How does a small protein grip a surface that is both greasy and charged? This site on a polysaccharide pyruvyl transferase domain-containing protein from Weissella cibaria mixes valines, isoleucines and phenylalanines with lysines and arginines. A binder has to cover the nonpolar side chains while leaving the charged ones with water or a partner.

The target sequence is: MRYKVKYFVQKAFWRILVPKDLKIEADKKVFVFIGTPLHGNLGDQAISEATNRMLQSKNRLTFEVSCKDIPASIPYLKRNLNNDSILVLQGGGSFGDLYQREAEYRRVIIKNFPNNRIIVFPQSTFFENDDFLRKEVLFYKKYKNVVIAARDEKSYAFLKEKFENKIILSPDIVMSLEISNDNGANRKGVITLFRQDKEKSVSNELRVLIDEQVRQCYKDVEESDTVIEGEVSKKDRLIILQDLWNRLAQRELIITDRLHGMVFGYITKTPTLVLKNNNGKIGAAYESWLSSCNWVEYWNPATESLISARRKIMSKSINSESMHMTMASGYGNLVSLLESEGD

The starting design, a 90-residue minibinder, is: MTKEDIQDLKDEIVEKARKYFEKLIKEDPDLDADDLRFKARPLLEQLRDFIKEFFEENGDTEEEFEEFYEKLTEAFKELLKELIKQIRKR

Every structure and outcome here is computed, and none is measured in an experiment.

The binder's first two helices lie against the helix near the target's N-terminus, and the second also reaches a patch around target P71 and Y105. Each step mutates the best design so far and is judged against it.

## Step 1: Bigger rings

What does I13->Y + F38->W do? Binder I13, in the first helix, rests on target V9 and F13, while binder F38, in the second, meets target I70, P71 and Y105. Computed binding goes down, and the model cannot place the variant reliably. Either larger side chain could crowd the interface, but their effects cannot be separated.

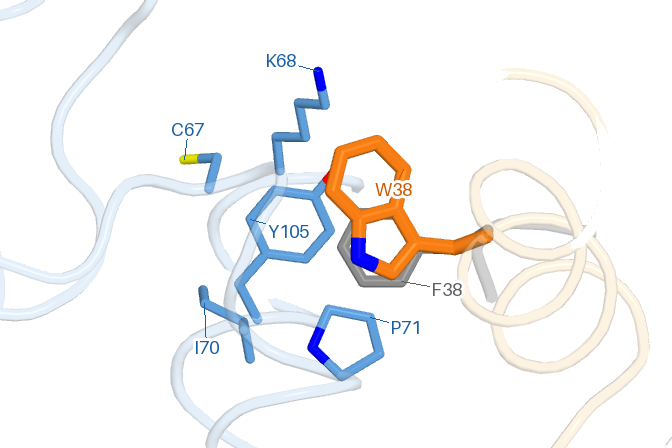
F38->W near target I70, P71 and Y105, with the old side chain in gray, the new one in orange and target residues in blue. Each close-up shows one of several predicted models, with close polar atoms joined by dashes; the description keeps to bonds found in a majority of the models.

## Step 2: A branched side chain at 38

How does F38->I fare, replacing the ring that meets target I70, P71 and Y105? Computed binding stays about level. The isoleucine finds no lasting contact, and binder D8 loses its salt bridge to target R2. Neither interaction seems essential in this pose.

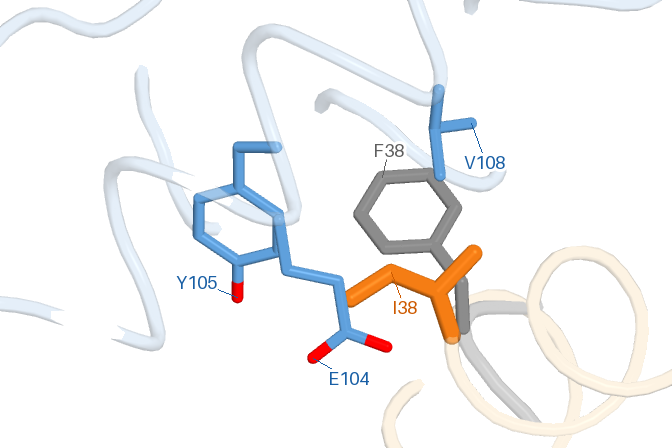
F38->I with target E104, Y105 and V108.

## Step 3: Leucine for glutamate

Does E12->L matter in the first helix, where the glutamate lies against target K6 and V9? By the model, the variant is about as likely to bind. Leucine touches the same residues, so these contacts probably rely on the side chain's carbons more than its charge.

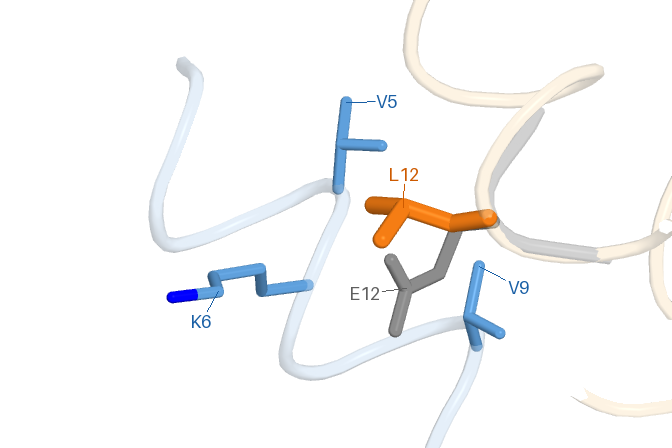
E12->L with target V5, K6 and V9.

## Step 4: Two polar replacements

What follows from M1->N + A17->R? The binder's first methionine touches the target's own M1, and binder A17, in the first helix, sits against target F13. The variant is less likely to bind, by the model, and has no dependable pose. A long, charged arginine may fit poorly where alanine meets a ring, though losing the methionine could also contribute.

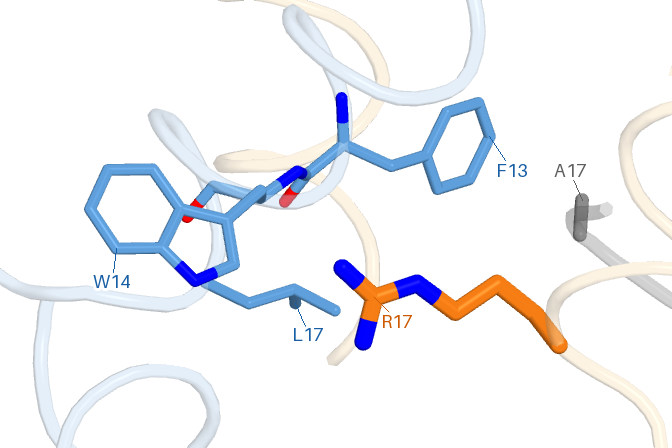
A17->R with target F13, W14 and L17.

## Step 5: Methionine for glutamine

How does the second helix take Q46->M, where the glutamine leans on target I16? There is little change in computed binding. Methionine leans on I16 too, so a greasier side chain of similar length apparently adds little.

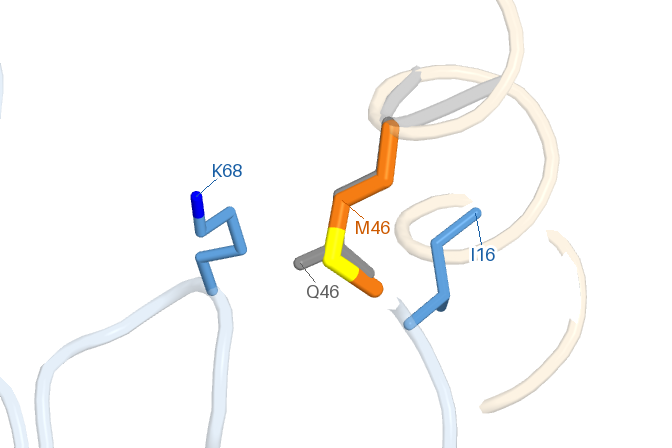
Q46->M with target I16 and K68.

## Step 6: Moving a branch

What happens with L9->I, a swap of isomers at a first-helix residue nestled against target V5 and F8? Computed binding goes down, and no trustworthy pose emerges. Isoleucine branches closer to the backbone, which may spoil the fit or make the helix less comfortable. Shape seems to matter here, since size and greasiness barely change.

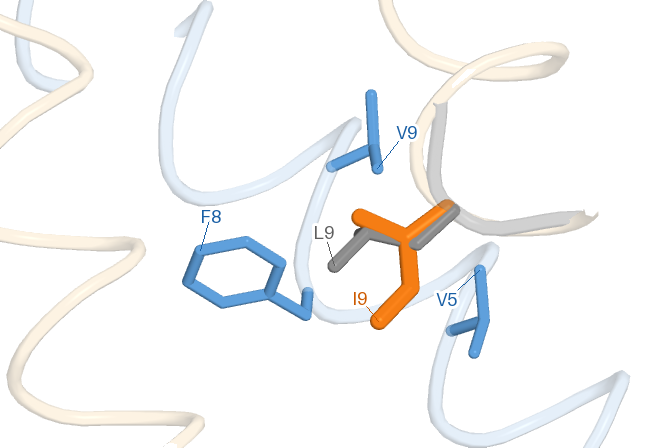
L9->I with target V5, F8 and V9.

## Step 7: A longer acid

What comes of D8->E, lengthening the first-helix aspartate that forms a salt bridge with target R2? The model finds this variant roughly as likely to bind. Glutamate keeps the bridge and also settles against target R2 and V5, but that extra contact is evidently too modest to register.

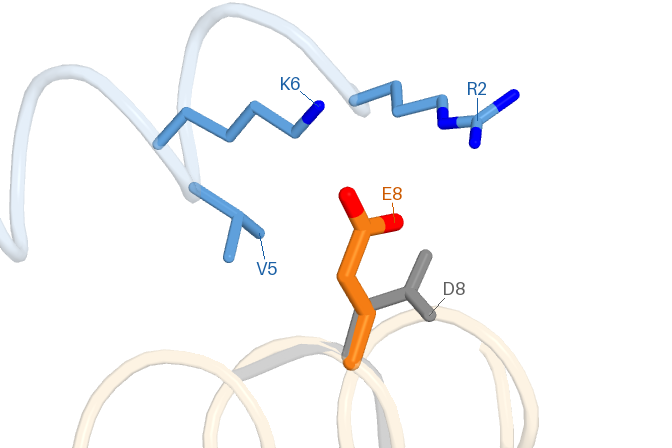
D8->E with target R2, V5 and K6.

## Step 8: Adding hydroxyls

How does the interface respond to F50->Y + F54->Y in the second helix? Binder F50 covers target F8, A12, R15 and I16, and binder F54 covers target K4, V5 and F8. Computed binding holds about steady.

Y50 keeps the same neighbors, while Y54 retains only target F8. Binder N58 loses its hydrogen bond to target K4, and binder F38 leaves target Y105. Keeping rings against target F8 may be enough to absorb these losses.

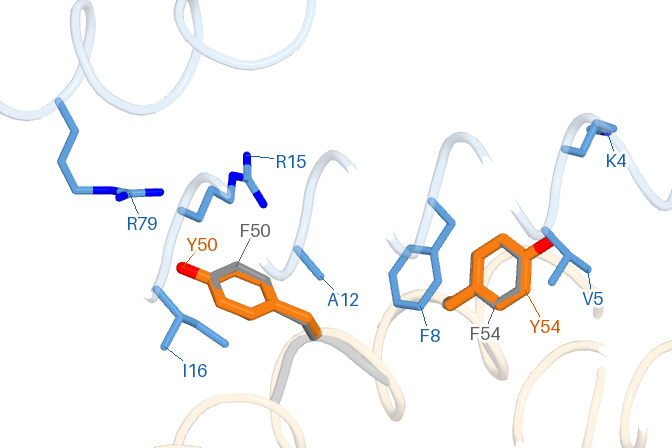
F50->Y + F54->Y with target residues including K4, V5, F8, A12, R15 and I16.

## Step 9: A loop and a helix

What is the effect of D30->E + F54->M? Binder D30, in a loop, only grazes target K111, whereas binder F54 lies on target K4, V5 and F8. By the model, the variant is less likely to bind, and its placement is uncertain. Since tyrosine is tolerated at 54, losing the flat ring is a plausible cause, but the loop mutation cannot be excluded.

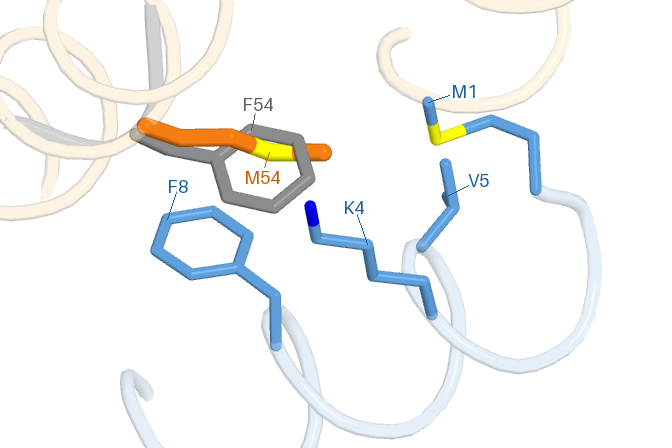
F54->M with target M1, K4, V5 and F8.

## Step 10: Tyrosine and asparagine

Where does F38->Y + Q46->N lead, changing the binder residues that meet target I70, P71 and Y105, and target I16, respectively? Computed binding is essentially unchanged. Y38 makes no consistent contact, while the shorter N46 still reaches I16. Both positions look permissive in this pose.

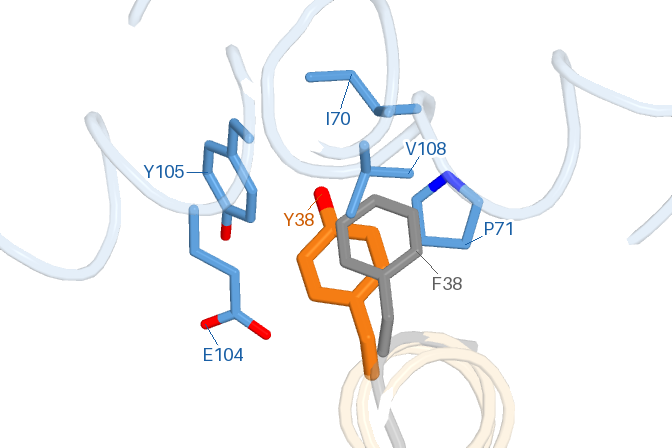
F38->Y with target I70, P71, E104, Y105 and V108.

## Step 11: Reversing a charge

What does E12->R do where the binder's glutamate lies on target K6 and V9? The variant remains about as likely to bind, by the model. Arginine keeps both neighbors and adds target V5, while the salt bridge from binder D8 to target R2 disappears. With acidic, neutral and basic side chains faring alike, charge at 12 seems unimportant.

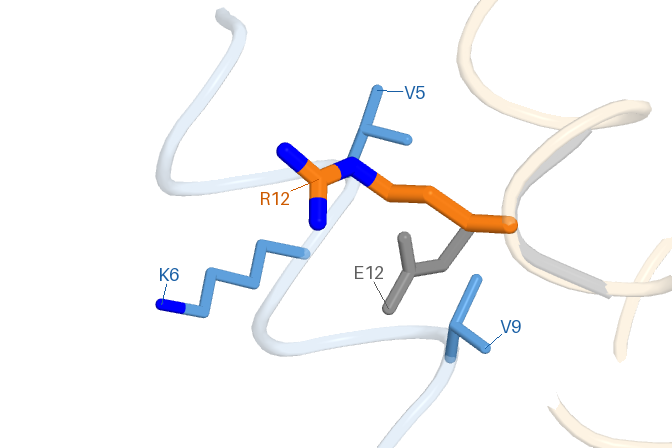
E12->R with target V5, K6 and V9.

## Step 12: Leucine at 38

How does F38->L compare with the phenylalanine against target I70, P71 and Y105? Computed binding hardly moves. Like isoleucine and tyrosine, leucine fails to stay in contact with the target, again suggesting that this position contributes little at this stage.

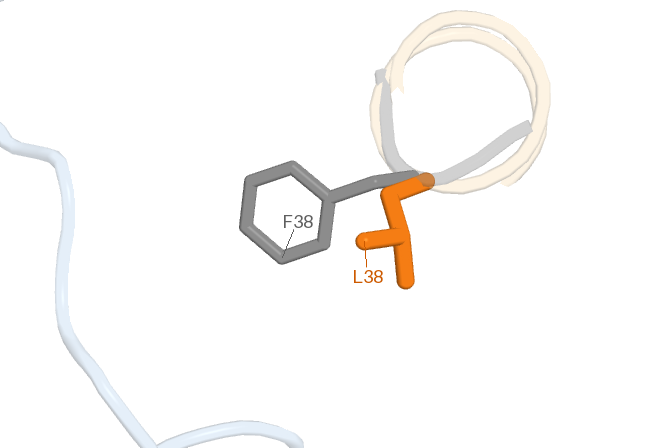
F38->L, with no target residue close enough to be drawn.

## Step 13: A ring for an acid

What happens when D8->F replaces the binder's salt bridge to target R2 with an aromatic side chain? Computed binding goes up, and this becomes the best design so far.

The new phenylalanine lies against target R2, V5 and K6. The pose shifts, and binder F38 loses touch with target Y105. Arginine and lysine have long hydrocarbon stems, which can join a valine to form a nonpolar shelf. A broad ring probably covers that shelf better than either aspartate or glutamate.

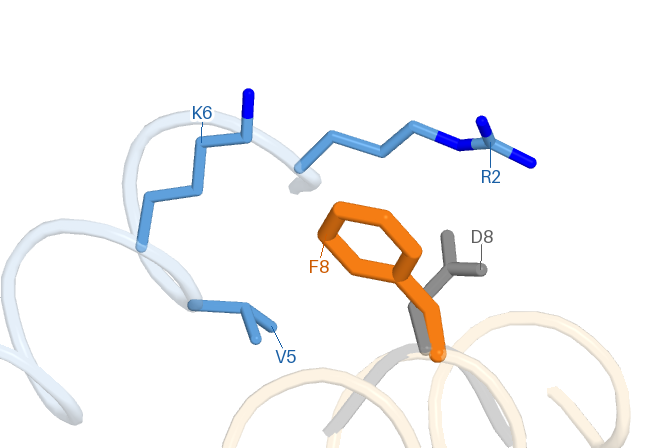
D8->F with target R2, V5 and K6.

## Step 14: Aromatics on the second helix

What does K39->F + I51->Y do to the design carrying D8->F? Binder K39, which touched target P71 at the start, now has no stable contact, and binder I51 rests on target F8. Computed binding goes up by a large margin, and both mutations are kept.

F39 spreads across target P71, I74 and P75, while Y51 stays on target F8. The pose shifts again: binder L24 reaches target P75, and binder E27 and D28 form salt bridges with target R79 and K78, respectively. Binder L47 leaves target F13. A ring on the proline-rich patch could anchor this broader interface, but neither mutation is tested alone, so the gain belongs to the pair.

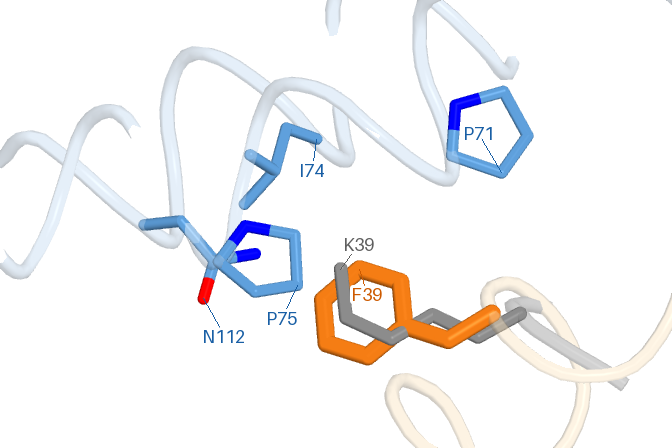
K39->F with target P71, I74, P75 and N112.

## The resulting design

The best design overall carries D8->F + K39->F + I51->Y. By the model, it is far more likely to bind than the start, and its interface is confidently predicted.

Its sequence is: MTKEDIQFLKDEIVEKARKYFEKLIKEDPDLDADDLRFFARPLLEQLRDFYKEFFEENGDTEEEFEEFYEKLTEAFKELLKELIKQIRKR

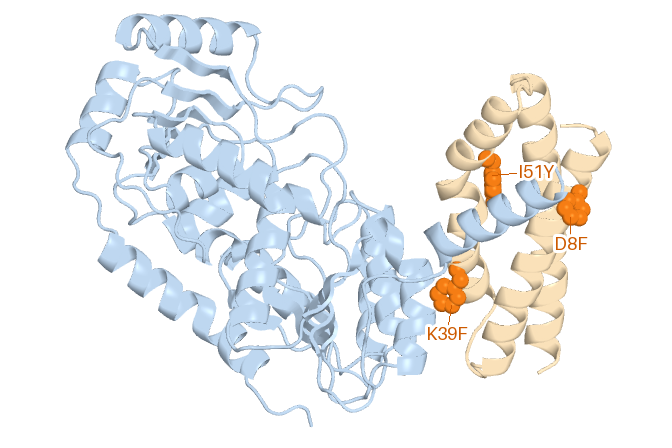
The whole final complex, with the target in pale blue, the binder in pale orange and the side chains that differ from the start as orange spheres.

## What this target wants

The predictions favor a continuous nonpolar face against the target's N-terminal helix. Binder L9, F50, Y51 and F54 surround target F8, while binder I13, A17 and L43 meet target F13. A phenylalanine at binder position 8, covering target R2, V5 and K6, is preferred over an acid.

They also favor F39 together with Y51, in a pose that covers target P71, I74 and P75. Acidic binder residues accompany that pose, with E27 and D28 paired to target R79 and K78, and D32 and D35 to target K111, though their individual value is untested. Binder positions 12, 38 and 46 accept several side chains in the starting pose, but F38 is well engaged in the final one and may be less forgiving there.

The clearest mutation to avoid is L9->I. With less certainty, because each is tested only in a pair, the predictions argue for keeping isoleucine at 13, a small side chain at 17 and an aromatic ring at 54.